The target is a bacterial ACT domain-containing protein. Its binding site combines an exposed strand edge, the adjoining sheet face and a neighbouring helix.

Target sequence: MALKVAKMDLWVASIKDEPGALAKKLSLLAQAGANLSFFMARRTPEKRGRGAVFLSGIHGAKQFAAARKAGLRRSKSIHALRVEGPNKPGVGACITCALAEASINLRGMSAAVIGRKFVAHLALDSAATVTKAARLLRKL

Starting minibinder, 82 residues: HRTAQDALDEFLDAPFREGFVLNYFHEPAPDGSPESSRVTIDVSARRGDRTLSLSYEGSATFENVRRFFRRAARELREFYAQ

The two are predicted to dock like this:
């Protein structure tokens, strides 16, 4: 069994916590042909009335331009991996356990089980940590 | 003592054959204390028109996060046993 492990380029924006704020950004990306591979939005507790959106799956100059027009920027501070594999008992624990044994702090995780596949997105502390985690997880 | 990540590991070790979606985000406090750090967790599942949605937002202590994950595992099993 082999895990597919890929580094993600995350794009981020601050948004107002109000109807339609996110839809405008997603519409611009859709018009440029983007097919997002990851999306998360959360409230920003330290900035009342605001949230943050995180997404990946932007490719090519046309989509980069649409992302910038939508007020998104490539994150330099958030580093992420996408991990895919067969849905076997304990696959998620195997991933997170391997990270813990290597003293890699897990800032966030998004995981889904769809049929026979497990997909996870891991947010990590640095580019160096992402490189270490990717090498480690590819050997599982 | 054990951490919020240890509670997440327990949940992911469960033998789930059914589909679910998890979002987990850890926001460490400046002092590093689990009591002051926050965790946001969403667990959801869908079968036809039926949905299950569970959320936690609170302290990052092992006890609080584990309590949530144990509830989530139970409710997922019940949701799919129907």

The binder's first strand pairs with target residues R107 to V113 through backbone hydrogen bonds, while its first helix rests against target G92, A93 and T96. All structures and binding effects here are computed, not measured. Each candidate makes substitutions in the best binder so far, the incumbent, and is compared with it.

## Candidate 1: F25L

Binder F25, on the first strand, lies against target M40 and R42. Would you expect F25L to destabilise the complex?

Result: No, predicted stability stays about the same. Leucine keeps only the R42 contact, so a smaller hydrophobic residue seems adequate here. The start remains the incumbent.

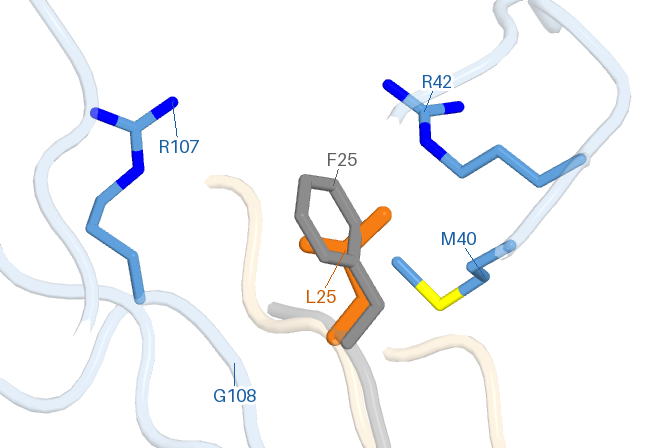
F25L beside target M40, R42, R107 and G108, with the old side chain gray, the new one orange and target residues blue. Here and below, any dashes link polar atoms that lie close in one sampled model; a bond that most other predictions lack is treated as absent in the text.

## Candidate 2: D9E

In the binder's first helix, D9 hydrogen-bonds to target T96. With D9E, is binding predicted to drop?

Result: No, it's predicted to rise sharply. Glutamate's extra carbon may improve the fit along the target helix, where it touches A93, T96 and C97. D9E is carried forward.

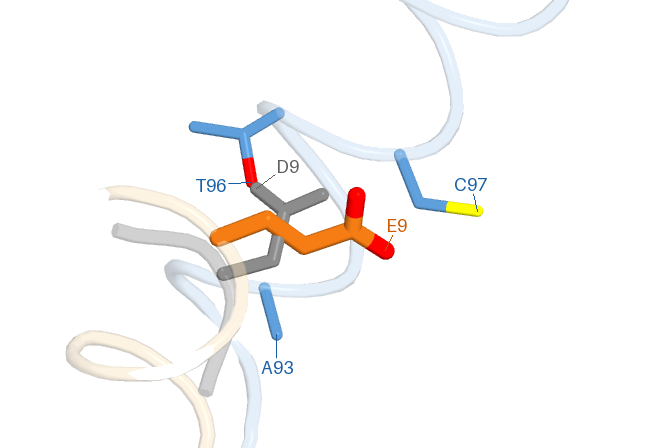
D9E beside target A93, T96 and C97.

## Candidate 3: F16L+N23S+F25N

Binder loop residue F16 touches target V113, N23 grazes the paired strand, and F25 now covers target M40, R42, F54, I78 and R107. Up, down or flat: binding after F16L+N23S+F25N?

Result: Far down, in the prediction. All three replacements make only faint contact, and binder E27 loses its salt bridge to target R42. Lost hydrophobic packing is a plausible cause.

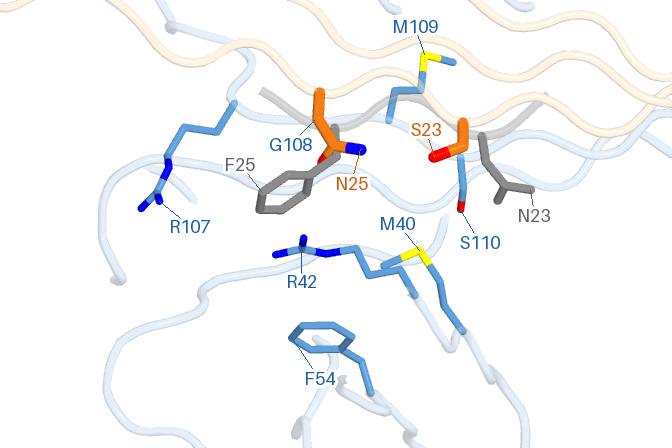
F25N and N23S near target M40, R42, F54 and S110.

## Candidate 4: L12M+E18G+H26L

Binder helix residue L12 meets target G92, A93 and M109, loop residue E18 skims target V113, and H26 leans on target R107. Does L12M+E18G+H26L raise, lower or preserve binding?

Result: It lowers predicted binding. M12 trades A93 and M109 for target F118, while L26 keeps strand pairing but loses R107 packing. Either could matter, as could glycine's flexibility.

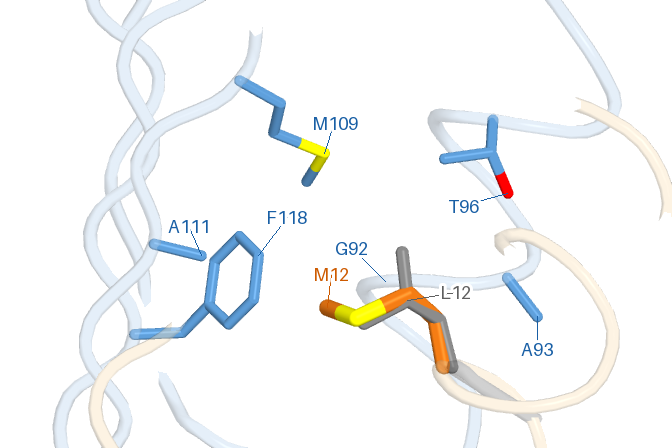
L12M among target G92, A93, M109 and F118.

## Candidate 5: Y24F

Binder strand residue Y24 lies over target G108 and M109. Would you expect Y24F to destabilise the complex?

Result: Yes, the complex is likely destabilised. The backbone hydrogen bond to M109 survives but the packing goes, suggesting that the hydroxyl helps position this ring.

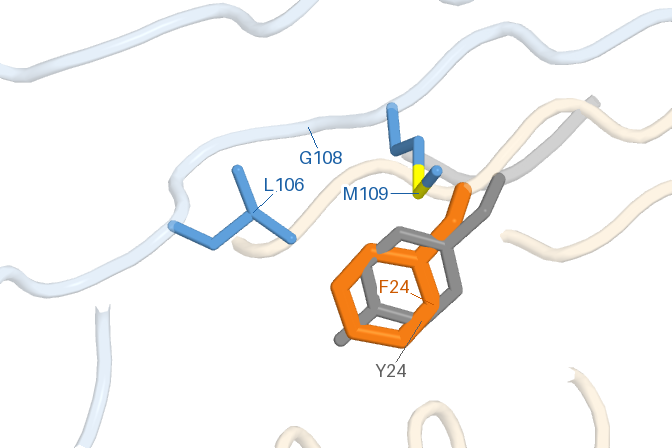
Y24F beside target L106, G108 and M109.

## Candidate 6: E18P+F25W

Binder E18 hardly reaches target V113, while F25 sits on the target's sheet. Assuming E18P+F25W, is binding predicted to drop?

Result: No, it's predicted to stay level, so the incumbent stands. W25 adds target G108 and A123, while P18 has no lasting contact. The effects may be small or may cancel.

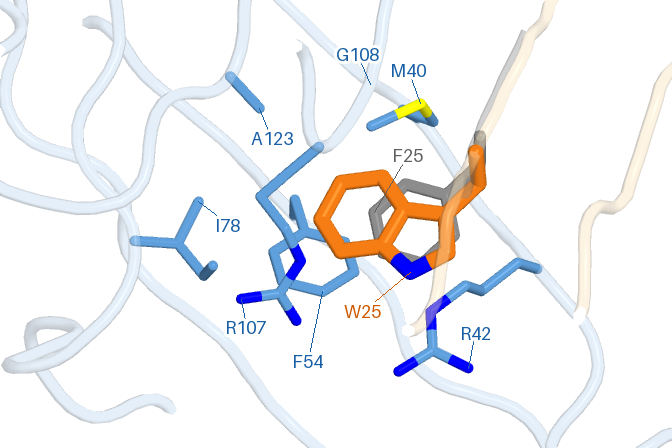
F25W against target M40, F54, G108 and A123.

## Candidate 7: E9W

Binder E9 rests on target A93, T96 and C97. Up, down or flat: binding after E9W?

Result: Down, as modelled. Tryptophan reaches hydrophobic target residues including I95, L99 and L122, but binder L8, L12 and F16 each lose a contact. Its bulk may unseat the surrounding interface.

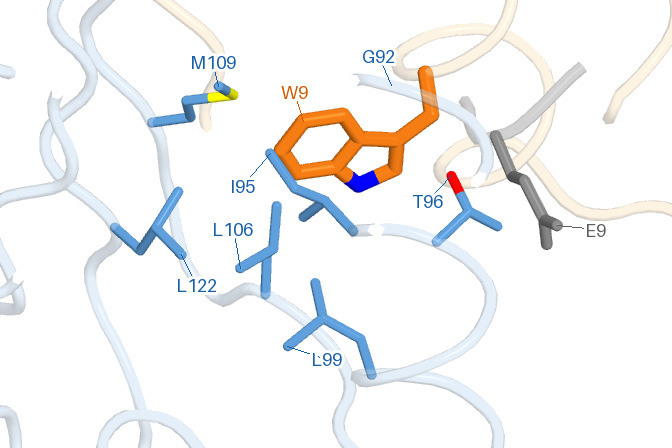
E9W among target I95, L99, L106 and L122.

## Candidate 8: D13A+F25W

Binder D13 touches A93 on the target helix, and F25 covers the sheet around target M40. Does D13A+F25W raise, lower or preserve binding?

Result: It raises predicted binding greatly, and both substitutions are kept. W25 again adds target G108 and A123, while A13 brushes target G90 and A93. Alanine favors helices and avoids burying a charge, either of which may help.

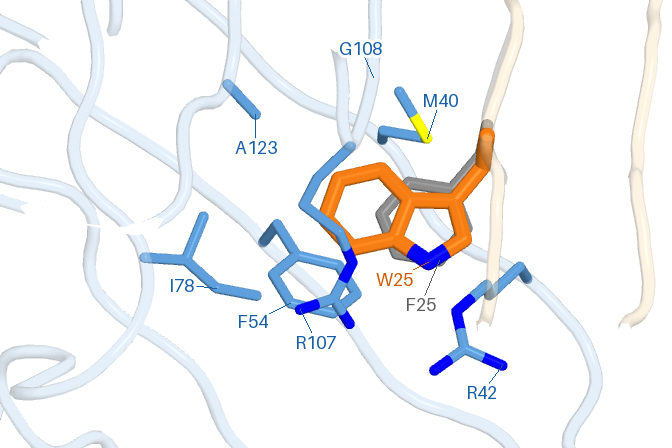
F25W against target M40, R42, F54 and A123.

## Candidate 9: L8R+P15V+F16Y

Binder helix residue L8 grazes target T96, L106 and M109. In the binder's loop, P15 touches target P89 and the F16 backbone hydrogen-bonds to target N87. Would you expect L8R+P15V+F16Y to destabilise the complex?

Result: Yes, it is likely much less stable. Y16 picks up P89, but V15 disengages and binder Q5 loses target I104 and L106. A charge near hydrophobic residues or a looser loop could be responsible.

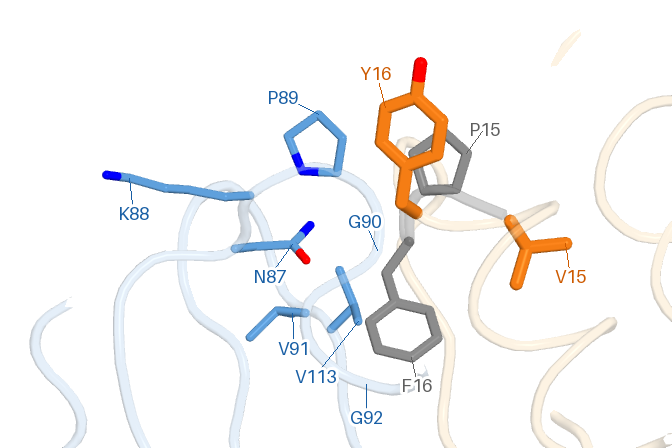
F16Y and P15V near target N87, P89 and V113.

## Candidate 10: E9R+L12V+E27M

Binder E9 and L12 face the target helix, and E27 forms salt bridges with target R42 and R107. With E9R+L12V+E27M, is binding predicted to drop?

Result: No, it's predicted to hold level, and the incumbent stays. R9 and V12 still meet the helix, while M27 touches target P45. The salt bridges appear replaceable in this combination.

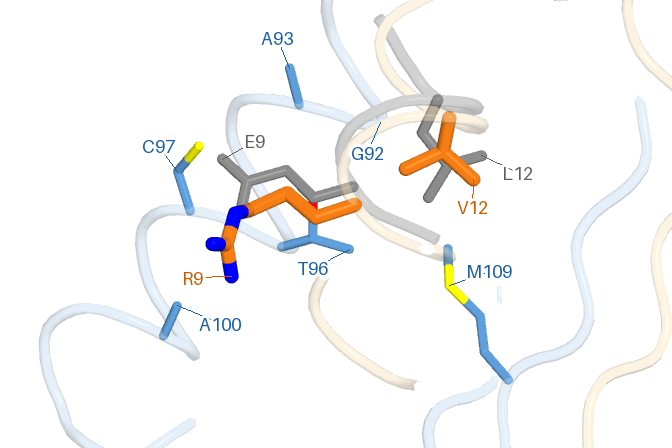
L12V and E9R beside target G92, A93, T96 and C97.

## Candidate 11: W25N

Binder W25 spans the sheet patch that includes target M40, F54 and I78. Up, down or flat: binding after W25N?

Result: The prediction is down. Asparagine only skims target R107 and G108, and is probably too small and polar for this patch.

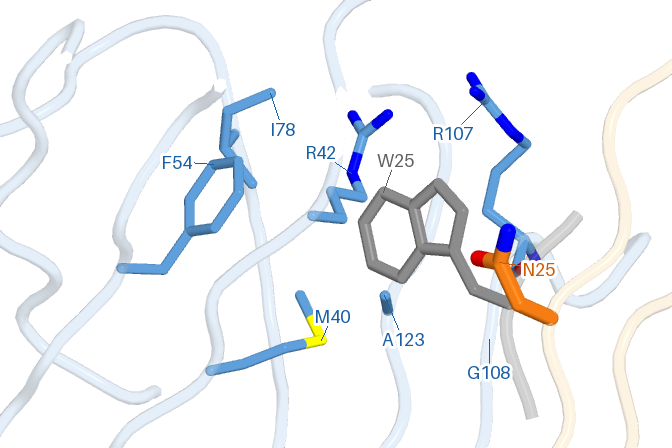
W25N near target M40, F54, I78 and R107.

## Candidate 12: E9Y

Binder E9 still contacts target A93, T96 and C97. Does E9Y raise, lower or preserve binding?

Result: It preserves predicted binding and is not kept. Tyrosine reaches target L99, A100 and L106, but binder L12 loses target G92 and A93, perhaps offsetting the gain.

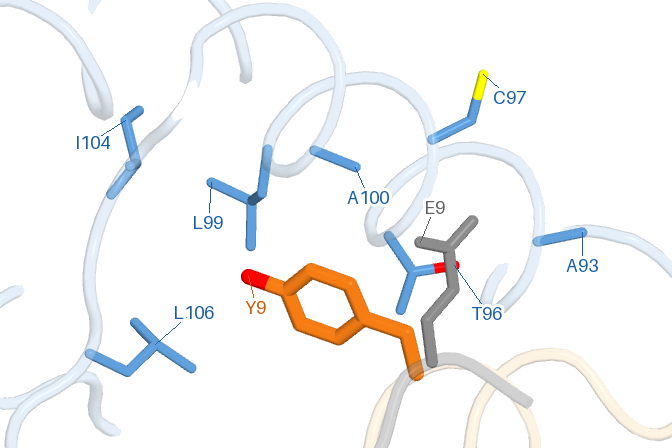
E9Y beside target T96, L99, A100 and L106.

## Candidate 13: L8I+F16P+N23Y

Binder L8 makes only light contact, F16 bonds through its backbone to target N87, and N23 hydrogen-bonds to target S110. Would you expect L8I+F16P+N23Y to destabilise the complex?

Result: Yes, predicted stability falls. I8 stays marginal and Y23 meets target M40, but both hydrogen bonds disappear. Proline, which lacks a backbone NH, may also distort the loop.

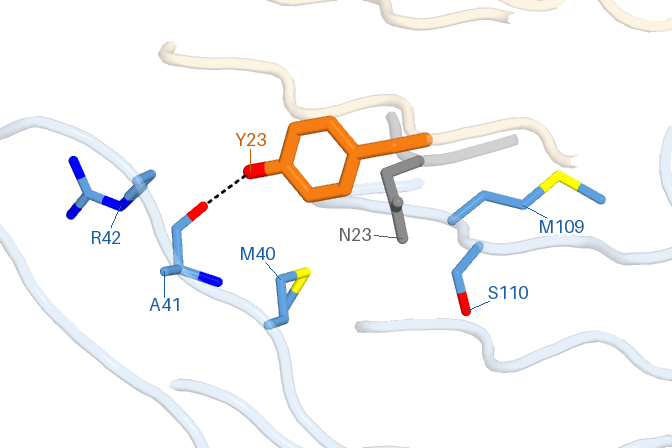
N23Y near target M40, A41 and S110.

## Candidate 14: W25F

Binder W25 stretches across the sheet from target M40 to A123. Assuming W25F, is binding predicted to drop?

Result: No, it's predicted to stay level, although phenylalanine contacts just target M40 and R42. This points to D13A as the main source of candidate 8's gain. The incumbent keeps W25.

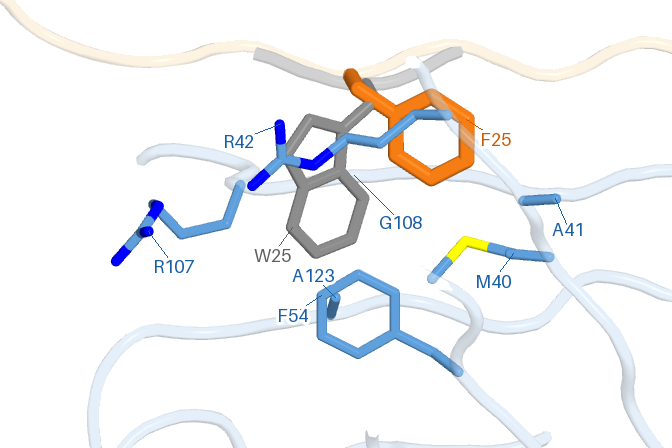
W25F against target M40, R42, F54 and A123.

## Candidate 15: E9N+E18Q

Binder E9 lies along the target helix, and E18 brushes target V113. Up, down or flat: binding after E9N+E18Q?

Result: Down, by prediction. N9 hydrogen-bonds to target T96 but misses A93, much as aspartate did, while Q18 remains peripheral. That suggests position 9 is responsible, though neither substitution is isolated.

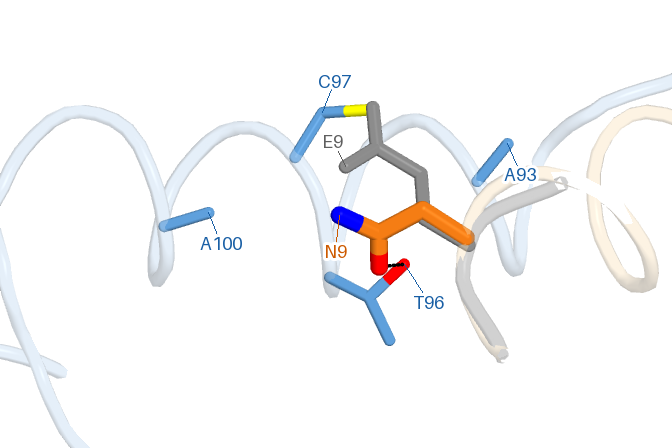
E9N beside target A93, T96 and C97.

## Candidate 16: E9T+Y24K+E27Y

Binder E9 touches target A93, T96 and C97, Y24 covers target G108 and M109, and E27 pairs with target R42 and R107. Does E9T+Y24K+E27Y raise, lower or preserve binding?

Result: It raises predicted binding, and all three are kept. T9 hydrogen-bonds to T96 while retaining A93 and C97, and K24 keeps only backbone pairing. Y27 rests on target R42 and P45 and hydrogen-bonds to the backbone of target R43. These gains may outweigh the lost salt bridges, but no single substitution can take the credit.

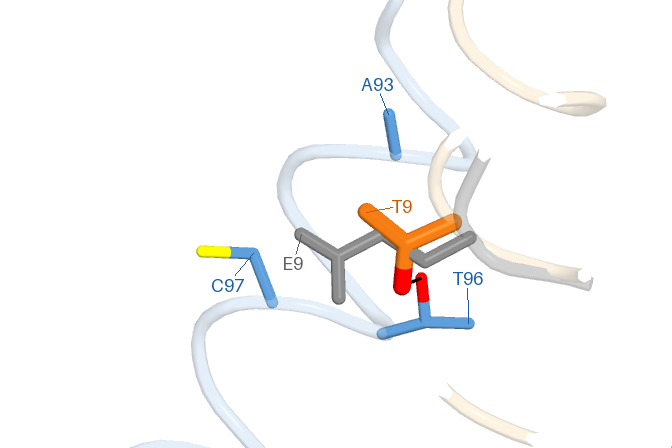
E9T beside target A93, T96 and C97.

## What this target wants

Candidate 16 is the best overall. It carries D9T+D13A+Y24K+F25W+E27Y and is predicted to bind far better than the start, with a confidently modelled interface.

Final sequence: HRTAQDALTEFLAAPFREGFVLNKWHYPAPDGSPESSRVTIDVSARRGDRTLSLSYEGSATFENVRRFFRRAARELREFYAQ

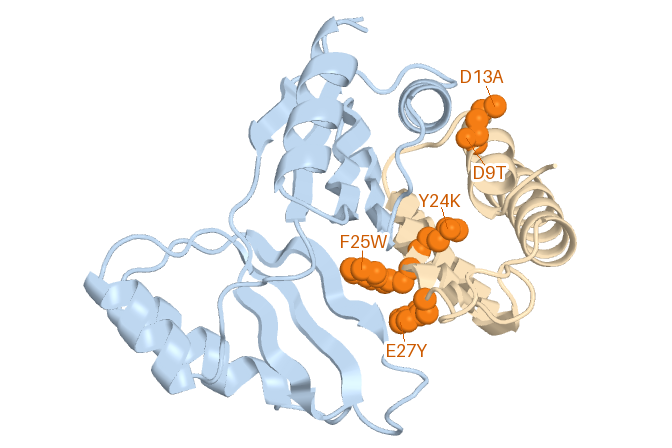
The final complex, with the target pale blue, the binder pale orange and side chains that differ from the start as orange spheres.

The predictions favor a binder whose strand pairs with the target's through positions 20, 22, 24 and 26, with a hydrophobic residue at 25 covering the sheet. Phenylalanine and tryptophan serve about equally there. On the binder helix, they favor alanine over aspartate at 13, and a residue at 9 that fits along target A93, T96 and C97, such as glutamate or, in the final combination, threonine. The best design also retains L12, P15, F16 and N23 and has tyrosine at 27, though the evidence for these comes only from combined substitutions.

The predictions disfavor asparagine at 25, aspartate or tryptophan at 9, and phenylalanine in place of tyrosine at 24. Every combination that replaces F16 also fares worse. Extra contacts alone are a poor guide, because a larger side chain can gain them at its neighbours' expense.